# Reshaping a nanobody against a DUF4176 protein

The target is a DUF4176 domain-containing protein from Bombilactobacillus thymidiniphilus. The site considered here spans strands, helices and their neighbouring loops.

Target sequence: MNDTILPIGSIVTLQQSTAVPVMIINRTPLYYEKDKCLGYVDYSSVLYPEGLDGDGQELYYFNQEDIADILFLGYRDAEELEFENNYDDIKATFKYPKLTIPVADSDTNPEN

Starting nanobody (VHH) sequence: EVQLVESGGGLVQAGGSLRLSCVASGITIRYDTMAWYRQPPGNERDWVATIEGGLTYYADSVKGRFTVSRDNAKNTLYLQMNSLEPEDTATYYCWDFFYDIWGQGTLVTVSS

The target's strands contribute N26, L30, Y32 and Y61, its helices E79, F83 and I90, and its loops T28, P29 and F94, among others. Numbering is sequential along each chain and follows no antibody scheme. All structures and outcomes here come from computation, not from experiment. Each variant is made from the running best, initially the starting design, and compared with it.

## The CDR loops

Does F98L, in the binder's CDR3, weaken the interaction with the target? Yes, it is predicted to. Leucine keeps the position hydrophobic but gives up the aromatic ring. Neither the start nor this variant can be placed reliably on the target, so contacts cannot explain the loss.

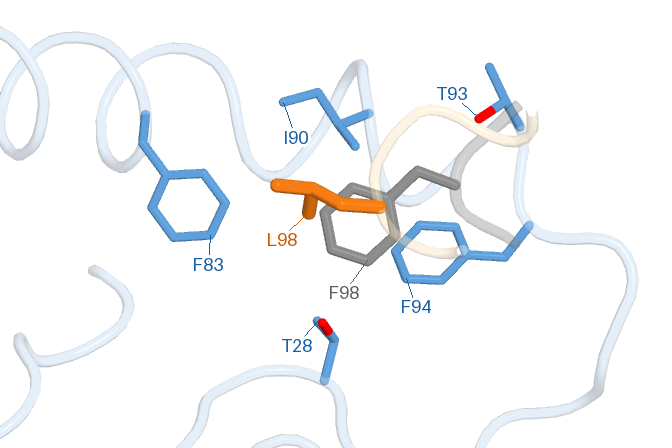
F98L is shown near target T28, F83 and I90, with the old side chain gray, the new one orange and target residues blue. Here and below, any dashes link polar atoms that lie close in one sampled model; the discussion ignores those that don't recur across predictions.

Would the binder bind better or worse after Y31W in CDR1 together with F98Y? Neither: predicted binding is similar. Both positions stay aromatic while growing larger. The binding mode remains uncertain, and the replacements could each be neutral or could offset one another.

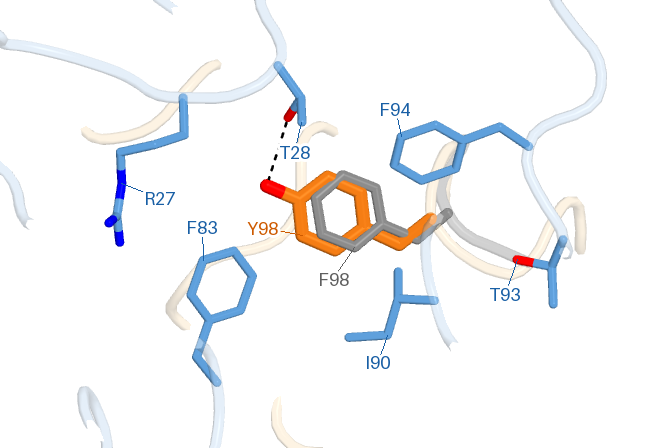
F98Y is shown beside target T28, F83, I90 and F94.

Is F98N best categorised as affinity-enhancing, affinity-reducing or affinity-neutral? Affinity-reducing, by prediction. Asparagine puts a small polar amide in place of the ring. Taken with leucine, this suggests that aromatic bulk matters here, though no dependable structure supports the inference.

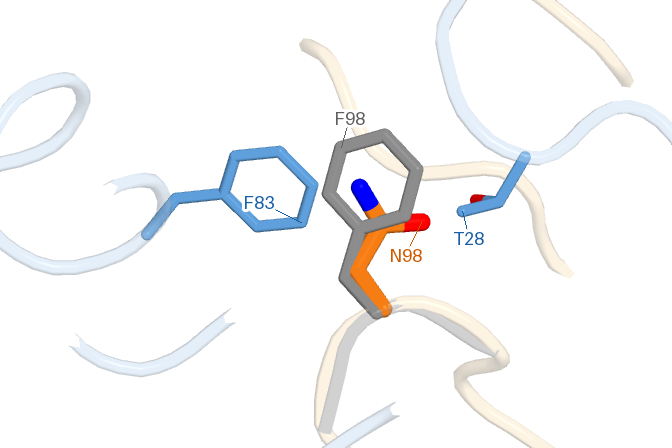
F98N is shown near target T28 and F83, with the old binder laid onto the new pose.

Does pairing E52S in CDR2 with F97T in CDR3 weaken the interaction? Yes, the computed interaction weakens. An acid and an aromatic residue both become small hydroxyl-bearing ones. With two replacements and no settled geometry, the loss cannot be assigned to either.

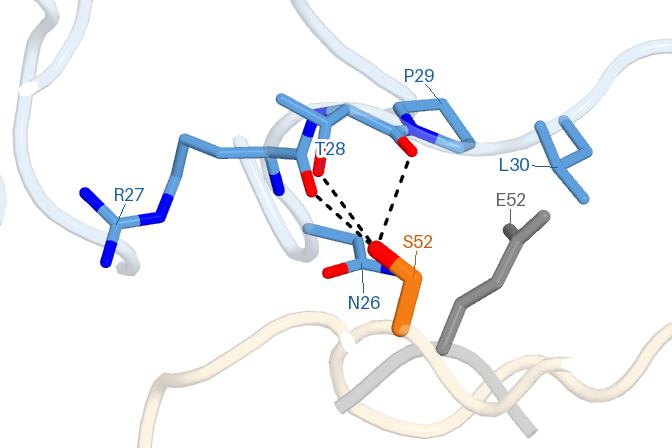
E52S is shown alongside target N26 through L30.

Would the binder do better or worse with E52V alone? Worse, according to the prediction. Valine removes the negative charge and adds a branched hydrophobic group. Its contacts are unknown, but simply removing the acid appears insufficient.

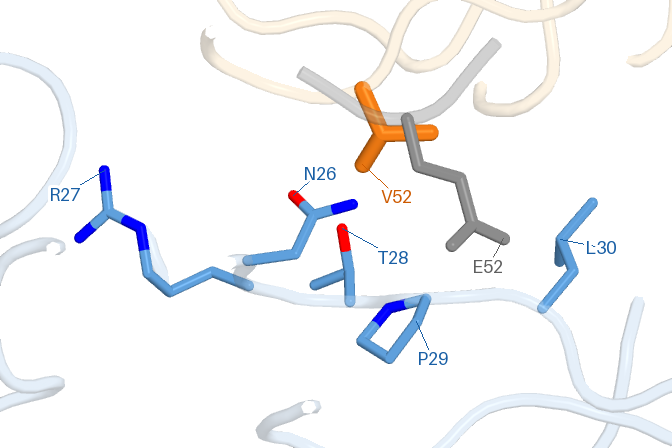
E52V is shown beside target N26, P29 and L30.

Does Y31A in the binder count as enhancing, reducing or neutral for affinity? It reduces predicted affinity. Alanine trims the tyrosine to a methyl group, perhaps removing useful packing surface, although the placement is too uncertain to say against what.

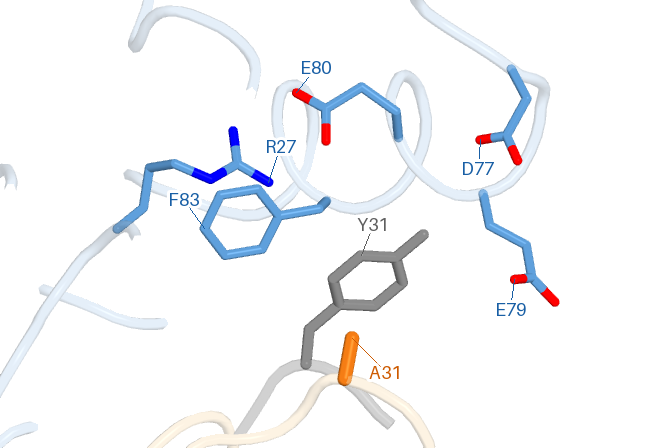
Binder Y31A is shown near target E79, E80 and F83.

Does F98W weaken the interaction? No, the modelled interaction is essentially unaffected, and still lacks a clear geometry. Tryptophan is tolerated where leucine and asparagine are not, which fits a preference for a ring. The starting design remains the running best.

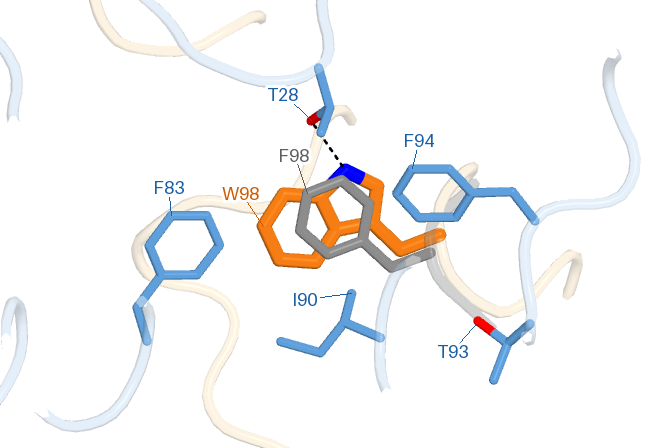
F98W is shown with target T28, F83, I90 and F94.

Would the binder bind better or worse after T33S in CDR1 together with F98Y? Better, the prediction says, and the complex now takes a definite shape. Binder S33 hydrogen-bonds to the backbone of target T28 and rests against target L30. Binder Y98 hydrogen-bonds to target T28, lies against target T28, F83 and I90, and makes a backbone hydrogen bond to target T93.

Tyrosine plausibly suits this hydrophobic patch with a polar edge, while serine keeps threonine's hydroxyl with less bulk. Neither replacement is tested alone, so the credit belongs to the pair. Both enter the running best.

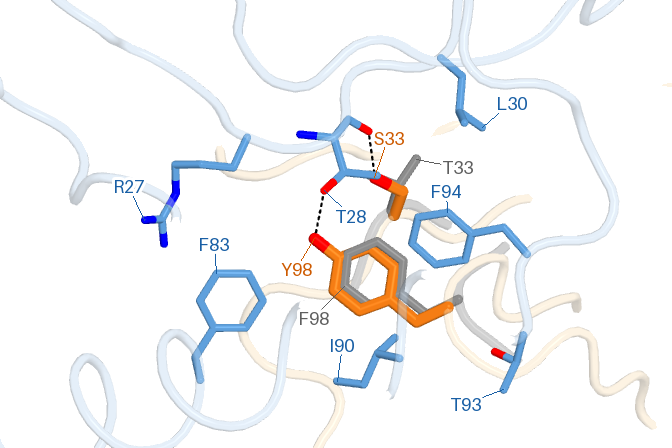
F98Y and T33S are shown with target T28, L30, F83, I90 and T93.

## CDR2 and the target's strands

How should L55Y in CDR2 be categorised: affinity-enhancing, affinity-reducing or affinity-neutral? Affinity-enhancing, as computed. The leucine only grazes target N26 and L59, whereas the tyrosine packs against L59, probably helped by its longer reach.

Elsewhere, binder Y31 gains contact with target F83, and binder Y57 meets target Y32 and hydrogen-bonds to the backbone of target L30. Binder Y99 loses contact with target I90. The gain may therefore be spread across the interface. L55Y is carried forward.

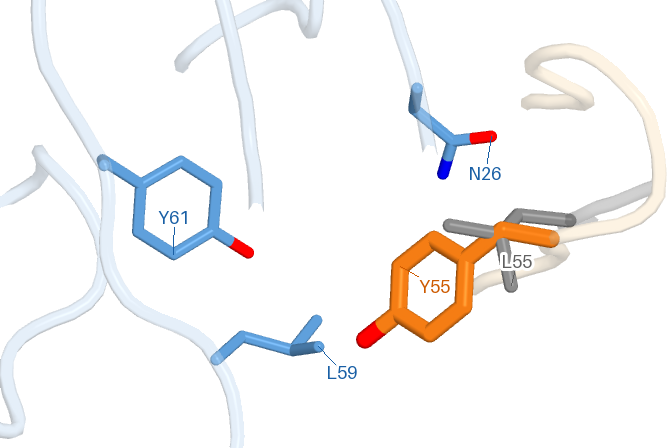
L55Y is shown near target N26, L59 and Y61.

## The helical patch

Does Y98E weaken the interaction? Yes, the predicted interaction is far weaker. In the running best, binder Y98 hydrogen-bonds to target T28 and nestles against target F83, I90 and F94. With glutamate, no reliable placement remains. A likely reason is that it removes the ring and brings a charge to a largely nonpolar surface.

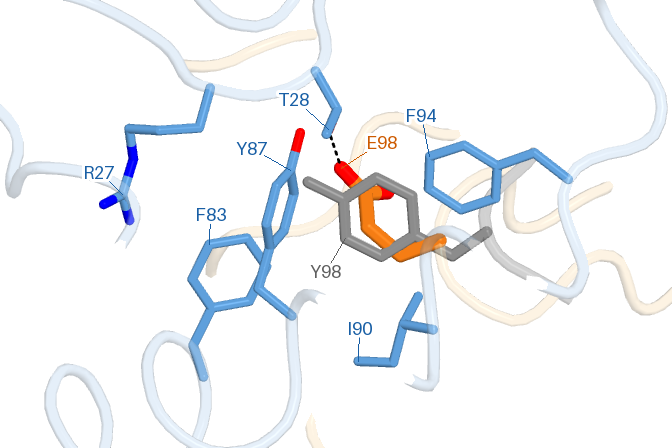
Y98E is shown among target T28, F83, Y87, I90 and F94.

Would the binder fare better or worse with both Y31H and Y98D? Far worse, by computation, and its position on the target becomes uncertain. The binder's Y31 lies against target E79, E80 and F83, and histidine offers a smaller, more polar ring. Aspartate puts a short acid where Y98 covers the hydrophobic patch. The glutamate result makes Y98D a plausible cause, but the share due to Y31H is unknown.

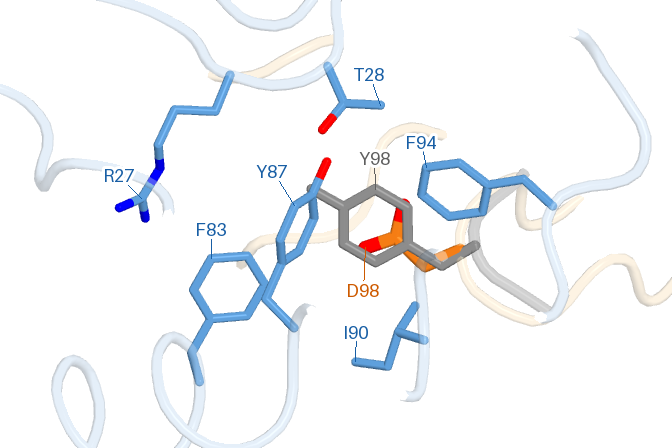
Y98D is shown near target T28, F83 and I90, with the variant laid onto the earlier design's pose.

## CDR1 and CDR2 across the site

Is E52P affinity-enhancing, affinity-reducing or affinity-neutral? It enhances predicted affinity. The glutamate touches target P29 and hydrogen-bonds to the backbone of target L30, whereas the proline sits against target N26. Binder Y37, in the framework, gains a hydrogen bond to target Y32. Binder Y57 trades its contacts with target L30 and Y32 for packing and a hydrogen bond with target Y61, and binder Y55 leaves target L59.

Proline restricts the backbone and may hold CDR2 in a favourable shape. Valine cannot do so in the same way, though its earlier loss comes from a different background. E52P joins the running best.

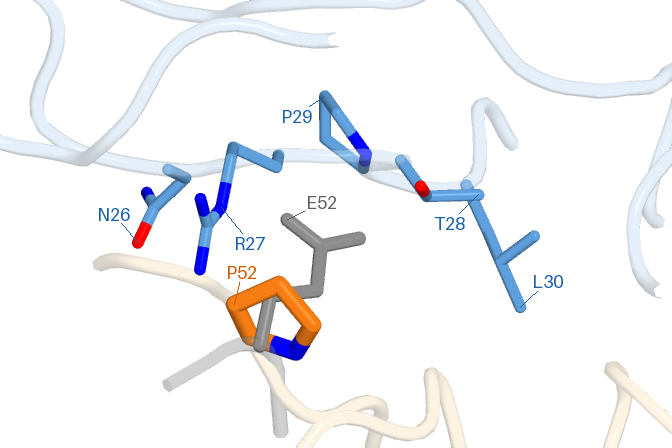
E52P is shown alongside target N26, P29 and L30.

Does R30K in CDR1 weaken the interaction? No, it is expected to stay about the same. Lysine, like arginine, lies against target E79 and forms a salt bridge with it, so either positive side chain seems to serve. Binder Y57 loses its contacts with target Y61 at no evident net cost. The running best keeps R30.

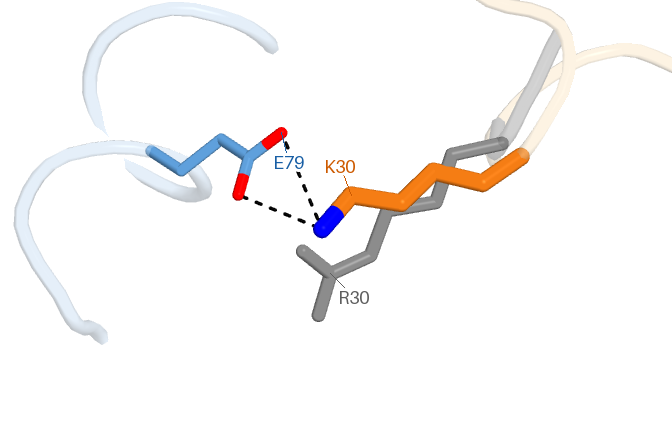
R30K is shown with target E79.

Would binding be better or worse after S33V? Much worse, in the prediction, with no trustworthy pose left. Binder S33 touches target L30 and hydrogen-bonds to the backbone of target T28. Valine has no hydroxyl for that bond, and its branching may crowd the spot. The starting threonine is similarly branched, so size may matter alongside polarity.

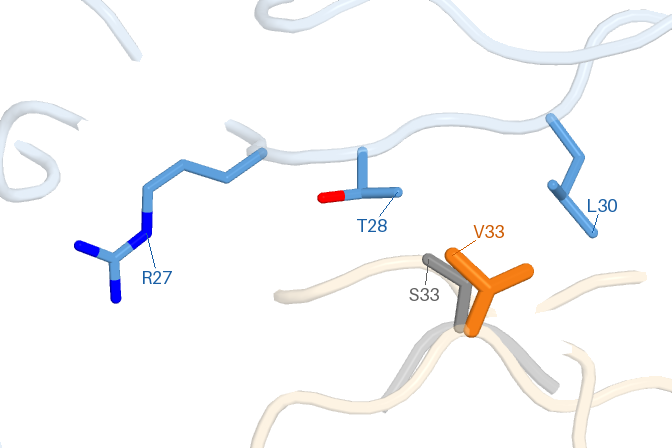
S33V is shown near target R27, T28 and L30, with the variant laid onto the earlier design's pose.

Which category fits Y55P: affinity-enhancing, affinity-reducing or affinity-neutral? Affinity-enhancing, as modelled. Binder Y55 now only brushes target Q57, while proline packs against target Y31 and Y61. Binder P52 and G54 gain backbone-to-backbone hydrogen bonds with target L30, and the G54 backbone also bonds to target Y61. Binder Y57 gives up its contacts with that tyrosine.

Proline packs well on aromatic rings and may shape the loop for backbone pairing. Tyrosine's earlier advantage over leucine precedes E52P, which suggests that the preferred residue depends on the surrounding loop. Y55P is carried forward.

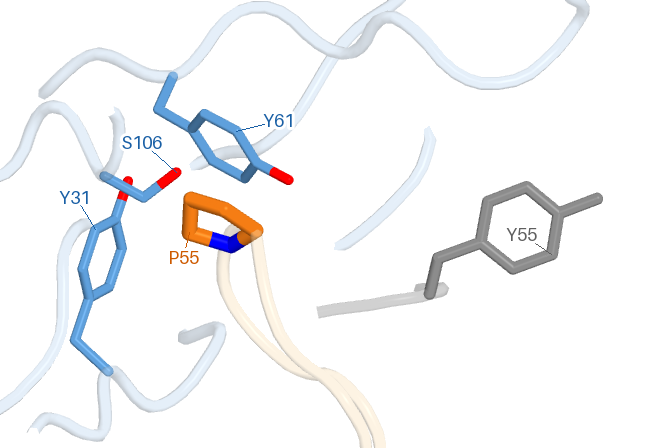
Y55P is shown with target Y31, Y61 and S106, with the old binder laid onto the new pose.

Does combining A35G in CDR1 with G53Y in CDR2 weaken the interaction? Yes, it greatly weakens the predicted interaction and leaves the binding mode unresolved. Binder A35 makes only slight contact with target Y32, as does binder G53 with target P29, L30 and Y61, so these contacts explain little. Tyrosine may crowd the loop or disturb a turn that needs glycine, while A35G may loosen the fold. The two effects cannot be separated.

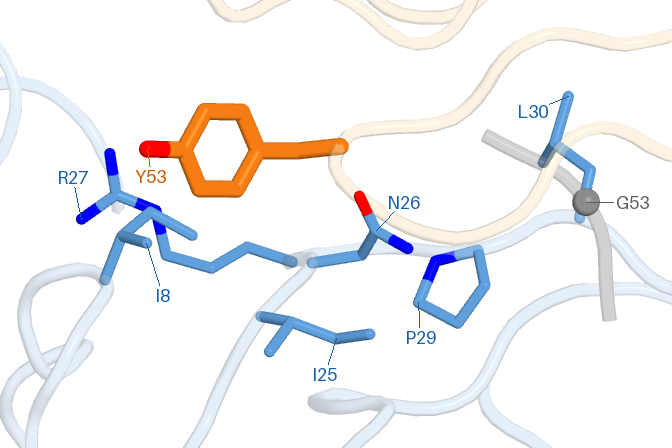
G53Y is shown near target N26, P29 and L30, with the variant laid onto the earlier design's pose.

## The whole interface

The best design overall carries T33S, E52P, L55P and F98Y. It is predicted to bind far better than the start, with a confidently modelled interface.

Final sequence: EVQLVESGGGLVQAGGSLRLSCVASGITIRYDSMAWYRQPPGNERDWVATIPGGPTYYADSVKGRFTVSRDNAKNTLYLQMNSLEPEDTATYYCWDFYYDIWGQGTLVTVSS

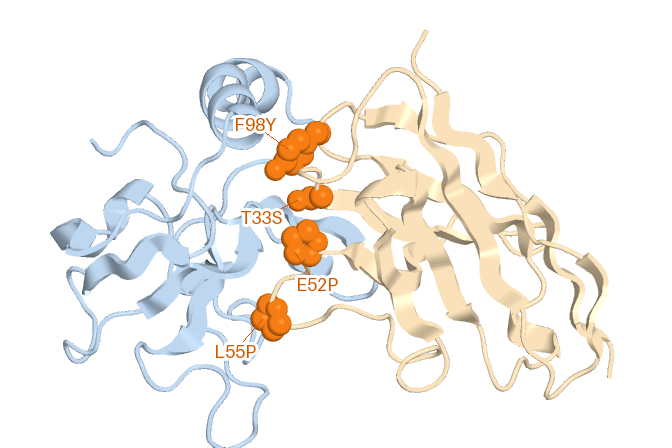
The final complex shows the target in pale blue and the binder in pale orange, with side chains that differ from the start as orange spheres.

The predictions favor aromatic cover for the target's hydrophobic surface. Binder Y98 meets target F83, Y87, I90 and F94 while hydrogen-bonding to target T28. Binder F97 spans target T28, L30, Y40, F94 and Y96, and binder Y31 lies on target E79, E80 and F83. The binder's framework adds Y37 and W47 against target Y32.

Along target T28 to L30, the predictions favor backbone hydrogen bonds, supplied by a small serine at binder position 33 and by a CDR2 with prolines at 52 and 55 and glycine at 54. Salt bridges complete the interface, from arginine or lysine at binder position 30 to target E79, and from binder D100 to target K95.

In the binder, the predictions argue against non-aromatic residues at 98, especially acids, against valine at 33 or 52, and against alanine at 31. They also disfavor the pairs E52S with F97T and A35G with G53Y.